# A helical minibinder against a TauD/TfdA-like domain-containing protein

An arginine, its long, positively charged side chain projecting from a helix, was the most distinctive residue of the site studied on this TauD/TfdA-like domain-containing protein. Around it lay small alanines and loops bearing a histidine and a glutamine. All structures and effects here are computational: a prediction of the interface, rather than an assay, decided each outcome.

Target sequence: MTSGPEEGKAMPQVDAPAVYDLDPGELQEIEELLDDIAHDTFTAGAADPGGEAFYREGKELTTRLPAGLRRFLYTFRTEEPAAAAIVRGLPVDDAAIGPTPAHWRAAAASPAGRREEAYLALVGLALGEPFTWSTLQQGRMIQNVLPIAGEEAEQNGHGQVTLEWHTEDGFHPYRCDHLLLMGMRNHDAIGTTLASVRDVRLSAQDRAILAEKRFHILPDDEHLRQSAALDPHHPGLARMRRMRDEPEPVAVLFGAQDSPYLRIDPVYMRCLPGDTAAEPALKNLTGELDRAQQTVAVHPGEILLIDNYRAVHGRQSFTARYDGTDRWLKKITVTADLRRSRDQRAHAASRVIL

Starting binder, 86 residues: LSDVEVSQEEYDEIIEELEELAEDDPDAKEAFEEILEEVESQDLSPEEKLAAIAELFDQNVGKYPAMTKFMEFVFDAIDLIKRAQQ

Computed backbone of the complex, before any changes:
Amino acid sequence: MTSGPEEGKAMPQVDAPAVYDLDPGELQEIEELLDDIAHDTFTAGAADPGGEAFYREGKELTTRLPAGLRRFLYTFRTEEPAAAAIVRGLPVDDAAIGPTPAHWRAAAASPAGRREEAYLALVGLALGEPFTWSTLQQGRMIQNVLPIAGEEAEQNGHGQVTLEWHTEDGFHPYRCDHLLLMGMRNHDAIGTTLASVRDVRLSAQDRAILAEKRFHILPDDEHLRQSAALDPHHPGLARMRRMRDEPEPVAVLFGAQDSPYLRIDPVYMRCLPGDTAAEPALKNLTGELDRAQQTVAVHPGEILLIDNYRAVHGRQSFTARYDGTDRWLKKITVTADLRRSRDQRAHAASRVIL
Amino acid sequence: LSDVEVSQEEYDEIIEELEELAEDDPDAKEAFEEILEEVESQDLSPEEKLAAIAELFDQNVGKYPAMTKFMEFVFDAIDLIKRAQQ
């Protein structure tokens, strides 16, 4: 007899991503909308989905997204039927988007891909309230995920090594409710990894420990590195330093006791000093996340939606070529309640957390 | 990039700094000089030249990884100019 089923392979997953396939009529509606946006240049700045202005005018444009898609997004957010979802069907013209840029700054400076960014932004607006961080990619609303030479070992969207399990911005109390990743290029079918808290099997003792505020999650290296470019008196810099130097304890499991949410970033976290009883619980959790791993290659035009309270994610290792053909995703983060972050935003209409 | 107004004096200072940076990377230096020569031969504004230079650095990172830091320097310099204009 062979040993039991191989882990991470033929075993069924309980909380698989929900799939929405655009039908031809829906695709035509979206393409017409994107064409109209591309030809409306009279509202300068509002045509750039990387800028906040797009999101003020974009609210009305979401009514032109297919009703079926809008209903799917609403249900995904409000009923939590799955921890992740994939929207498929938008074609991406590989030549028109140009080669994969060598740096997110080059991607941000380029007009190529703006059509795809508009699609991602509108899906984000239909789902909730897109927002961004002053400490990431110069506060642009759409961020680029692509390999950067010299960053191969980094635990972020620009490395080659396995990107370990994490909650997006897990250190921050105003972290997004949903993360959206859109494929621009993925010739090698490099996988985004996912694990749902619903699939985790833990003892009652481990669940109780993980539900107590016995952990520190520190700012990740990308937030720290990019915050160094901030004005020395910028409130975001001081806040980032405080989170690094004087972190507040957090719980890993929270919300409903019998159906909890998850907040974890093992690379950037630790148990409180002297709390050796919490270490086995955290190891058991990460072991269960490994066992429950799913892998999703985000192909061009697909949007992977991740419920940031219910799934952790990462990425398979790969070898970057740096020749314009590398994996390239675009990312937007969404909150269900923009007001939560009001104390860290310049004004009520801002979508940038300082 | 080219939407930020750059004076010829600012451009010249940026290029001078880039040339110093390139001296530290002899493997990339010849490619860097060819890129500068190509862009300087064009009838472009200073900001258009910086945009063209950054694009050519981007295209050459695969062969010359040092181009990443040259590109970052150009973007950093443009950011400083942009902030000074606000």

The binder met the target through its third and fourth helices. In each round, a script applied one or more swaps to the working design, meaning the best design so far, and the variant was compared with it.

## The Ala102 loop and its surroundings

Upon D58W + G62W + D79N in round 1, the complex was predicted to form far less readily. On the binder's third helix, Asp58 had rested against target Pro101 and Ala102 and hydrogen-bonded to the Ala102 backbone, while Gly62 had made a backbone hydrogen bond with target Tyr322. On the fourth helix, Asp79 had formed a salt bridge with target Arg105 and a hydrogen bond with Gln138. The variant could not be placed reliably. Crowding by the tryptophans and loss of the charge at 79 were both plausible causes, but could not be separated.

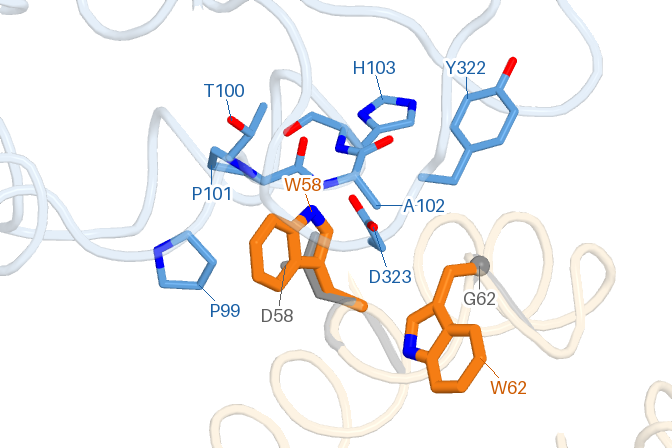
D58W and G62W laid onto the earlier pose near target Pro101, Ala102, His103 and Tyr322, with old side chains gray, new ones orange and target residues blue. Throughout, dashed lines are the polar contacts of just the one model drawn; a bond that most other predictions lack is treated as absent in the text.

As a result of D58L alone in round 2, much of the predicted affinity was lost, and no dependable binding position emerged. Leucine is close to aspartate in size but has no polar group to offer the backbone of target Ala102. This suggested that hydrophobic contact was a poor substitute for the hydrogen bond.

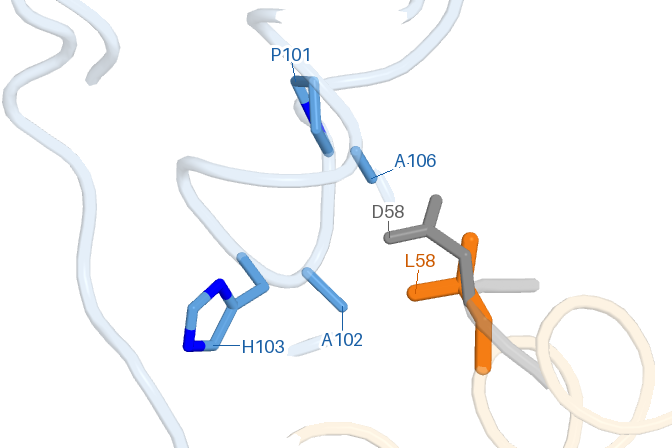
D58L beside target Pro101, Ala102, His103 and Ala106.

The F75Y variant of round 3 was expected to bind far more weakly. Phe75, on the binder's fourth helix, had lain against Arg105, Ala106 and Ala109 of the target helix, whereas the placement of the tyrosine variant was uncertain. The added hydroxyl may have lacked room or a partner on this largely nonpolar patch.

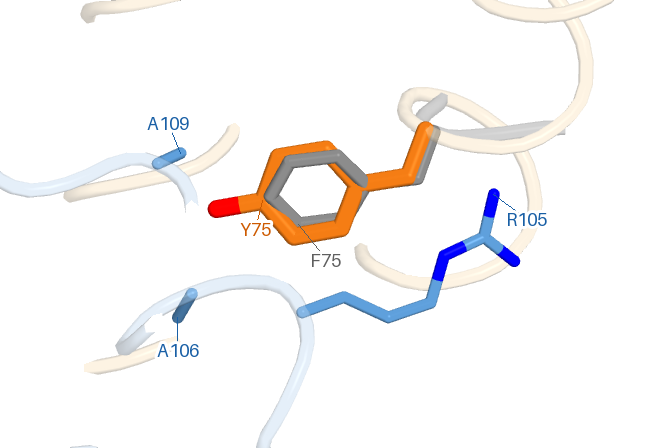
F75Y laid onto the earlier pose, with target Arg105, Ala106 and Ala109.

Upon G62P in round 4, the modelled complex formed far less readily and had no well-defined arrangement. Binder Gly62 had been bonded, backbone to backbone, with target Tyr322. Proline lacks an amide hydrogen and restricts the backbone, so it may have distorted this part of the third helix.

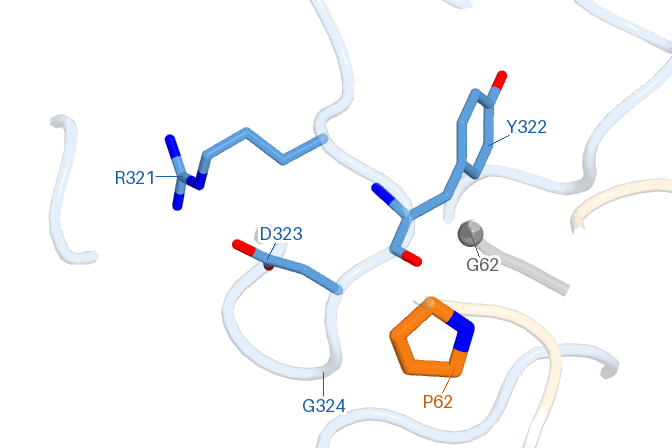
G62P beside target Arg321, Tyr322, Asp323 and Gly324.

As a result of D58Q in round 5, predicted affinity was gained, and this variant became the working design. Like the aspartate, binder Gln58 touched target Ala102 and hydrogen-bonded to its backbone, but it no longer touched Pro101. Elsewhere, binder Val61 came to rest on target Ala149, and binder Thr68 gained a hydrogen bond to that residue's backbone. The bond between Gly62 and target Tyr322 disappeared, so it was evidently dispensable. The longer, neutral amide may have kept hold of Ala102 while letting the binder settle toward the Ala149 loop.

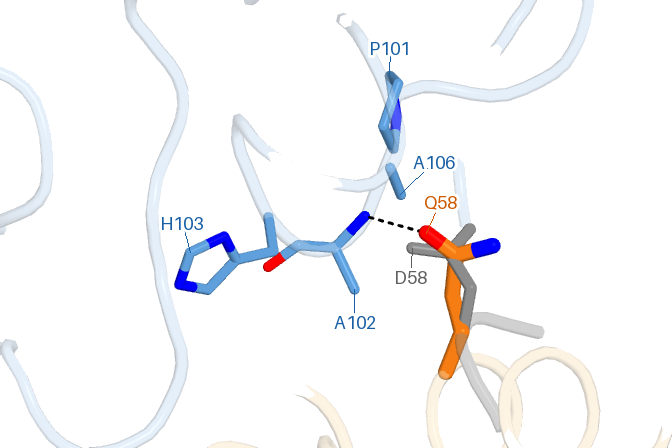
D58Q beside target Pro101, Ala102, His103 and Ala106.

## The Arg105 helix and the Ala149 loop

The D76E variant of round 6 was predicted to lose much of its affinity. Asp76, on the binder's fourth helix, had formed a salt bridge with target Arg105; with glutamate there, no reliable complex was obtained. Since the charge was unchanged, the extra methylene probably placed the carboxylate poorly.

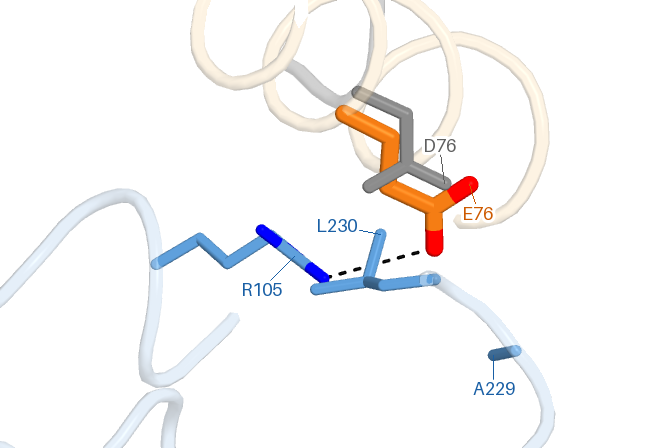
D76E with target Arg105, Ala229 and Leu230.

Upon M71L + E72L + D76P in round 7, the complex was computed to form far less readily, and the binder sat differently. Binder Met71 had touched target Ala102 and His103, but Leu71 reached only Ala102. Binder Glu72 had lain against His103 and hydrogen-bonded to it, despite the like charge of target Glu151 nearby; Leu72 met Ala149 instead. Pro76 gave up the salt bridge to Arg105 and made no lasting contact. Lost polar pairings and a proline within the fourth helix could each have contributed.

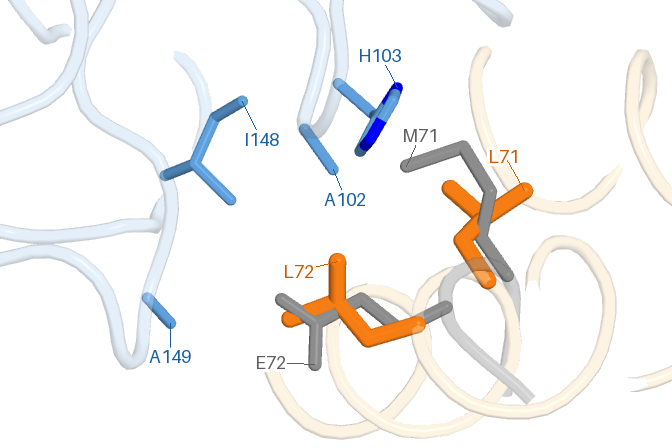
E72L and M71L, with the old binder laid onto the new pose, near target Ala102, His103, Ile148 and Ala149.

As a result of V61A in round 8, predicted affinity fell steeply, and the binder's position became uncertain. Val61, on its third helix, had packed against target Ala149. An alanine facing another alanine was probably too small to fill the space that the branched valine had occupied.

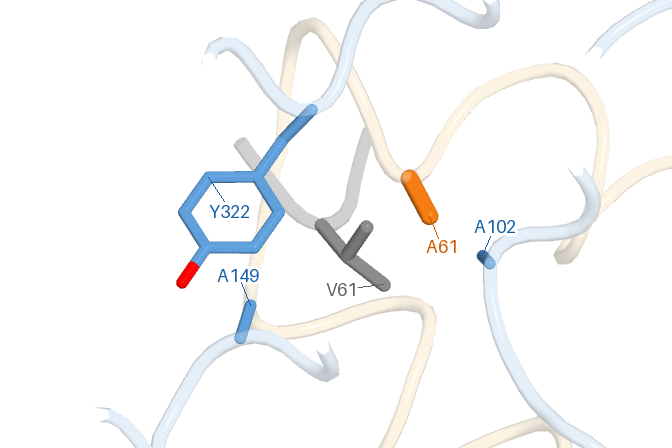
V61A with target Ala102, Ala149 and Tyr322.

The P65V + E72D + D79T variant of round 9 was expected to bind far more weakly and could not be placed with confidence. On the binder's fourth helix, Pro65 had touched target Ala149, Glu72 had engaged His103, and Asp79 had paired with Arg105 and Gln138. The swaps replaced a rigid ring, shortened one acid and removed another, leaving the share of each unknown.

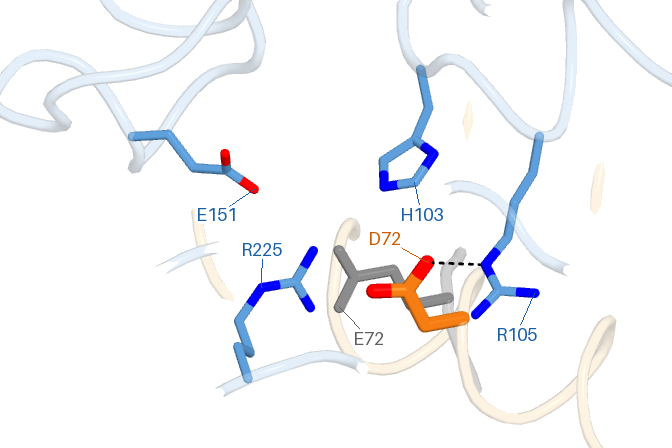
E72D with target His103, Arg105, Glu151 and Arg225.

## The periphery of the interface

Upon A54L + A84E + Q85N in round 10, the complex was predicted to form far more readily, and all three swaps joined Gln58 in the working design. Binder position 54 lay in the third helix, and 84 and 85 near the end of the fourth. None made lasting contact with the target before or after, so the contacts did not explain the gain. An effect on the binder's own packing or helices was possible, but no single swap could be credited.

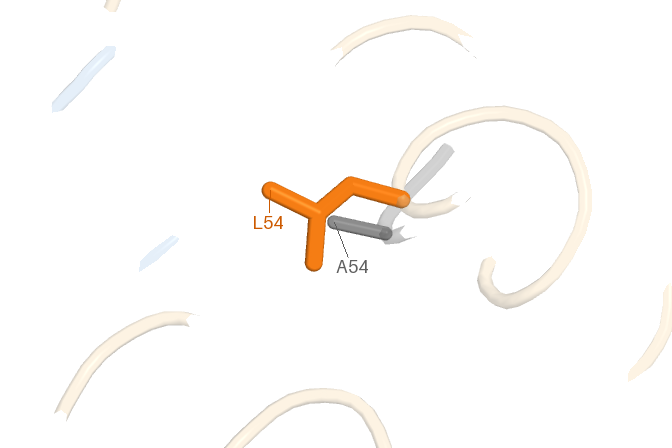
A54L, with no target residue near enough to be drawn.

## The stretch from Ala102 to Arg105

As a result of Q58W + V61M + E72Q in round 11, much of the computed affinity was lost. Binder residues 58, 61 and 72 had engaged target Ala102, Ala149 and His103, respectively, but the binder now moved to another surface. Trp58 hydrogen-bonded to the backbone of target Pro219 and Asp220 and lay among residues including Leu224, Met240 and Arg244. Met61 met target Leu218 and Tyr268, and Gln72 met Arg270. The larger side chains may have fitted the original site poorly, and the new contacts did not compensate.

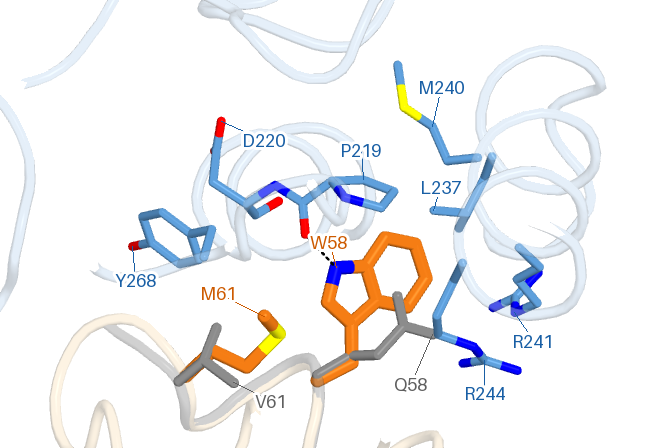
Q58W and V61M, with the old binder laid onto the new pose, near target Pro219, Asp220, Met240, Arg244 and Tyr268.

The Q58R + P65Q + D76W variant of round 12 was predicted to bind far more weakly, with no trustworthy placement. The swaps replaced the binder residues that had held target Ala102, Ala149 and Arg105, respectively. Arginine can donate hydrogen bonds but is longer than glutamine and charged, while tryptophan cannot form a salt bridge. Any of the changes might have been responsible.

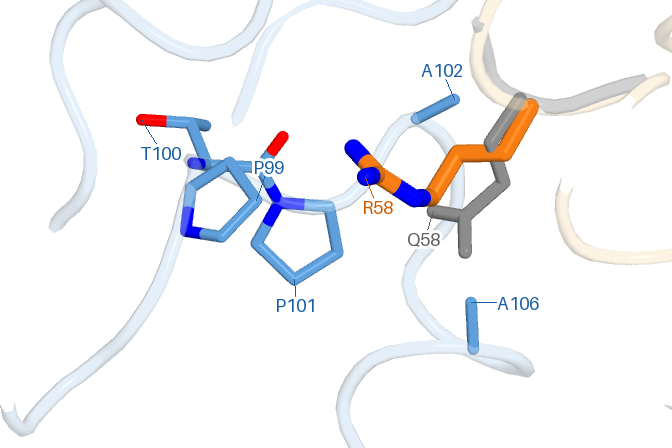
Q58R laid onto the earlier pose, with target Pro99, Thr100, Pro101, Ala102 and Ala106.

Upon E72D alone in round 13, the modelled complex formed far less readily. Binder Asp72 kept the packing and hydrogen bond that glutamate had made with target His103. It also escaped the like charge of Glu151 and added a salt bridge and a backbone hydrogen bond with Arg105. These apparently favorable contacts did not account for the loss.

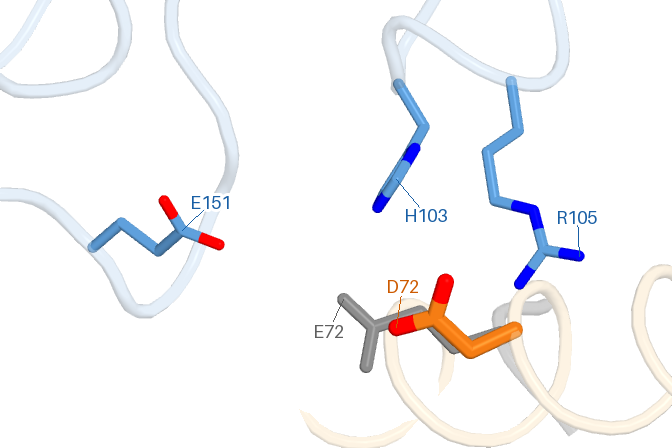
E72D with target His103, Arg105 and Glu151.

As a result of D76A in round 14, predicted affinity was lost, though less severely than in the other rounds involving this position. Binder Ala76 only grazed target Arg105, where aspartate had formed a salt bridge. The charge pair thus appeared useful, and a small neutral residue seemed less disruptive than a longer acid, although D76E had been tried on an earlier working design.

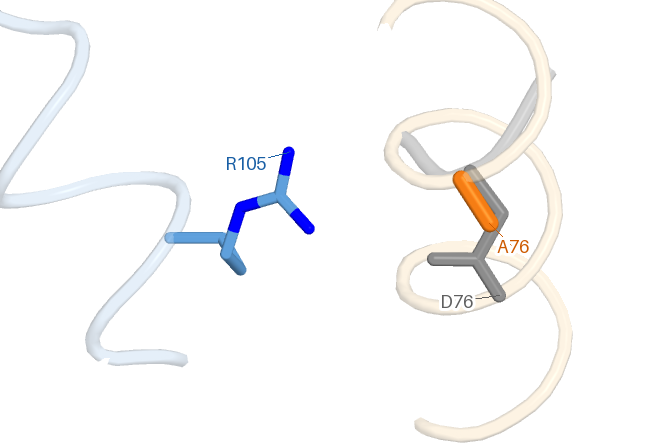
D76A beside target Arg105.

## The interface as a whole

The best design overall came from round 10 and carried A54L + D58Q + A84E + Q85N. It was predicted to bind far better than the starting binder, with a confidently modelled interface.

Its sequence: LSDVEVSQEEYDEIIEELEELAEDDPDAKEAFEEILEEVESQDLSPEEKLAAILELFQQNVGKYPAMTKFMEFVFDAIDLIKRENQ

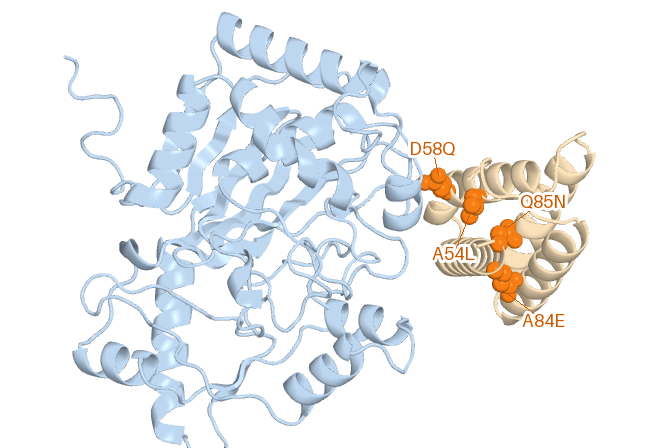
The whole final complex, with the target pale blue, the binder pale orange and the side chains that differ from the start as orange spheres.

The predictions favored a binder that met target Arg105 with a short acid at 76 and an unmodified phenyl ring at 75, the latter also covering Ala106. Binder Asp79 paired with Arg105 and Gln138, though it was never changed alone. At target Ala102, the preferred partner was a neutral, hydrogen-bonding glutamine at 58, with Met71 alongside; at His103, it was glutamate at 72. The target's Ile148 and Ala149 loop was held by a branched nonpolar valine at 61, together with Pro65 and Thr68. Leu54, Glu84 and Asn85 were favored as a set, away from the contacts.

The predictions argued against leucine at 58, alanine at 61, proline at 62, a shorter acid at 72, a ring hydroxyl at 75, and lengthening or removing the acid at 76. Tryptophans at the interface also fared badly, but were tried only in combinations. Even swaps that preserved charge or added contacts could lower predicted affinity, suggesting that this site depended closely on side-chain length and shape.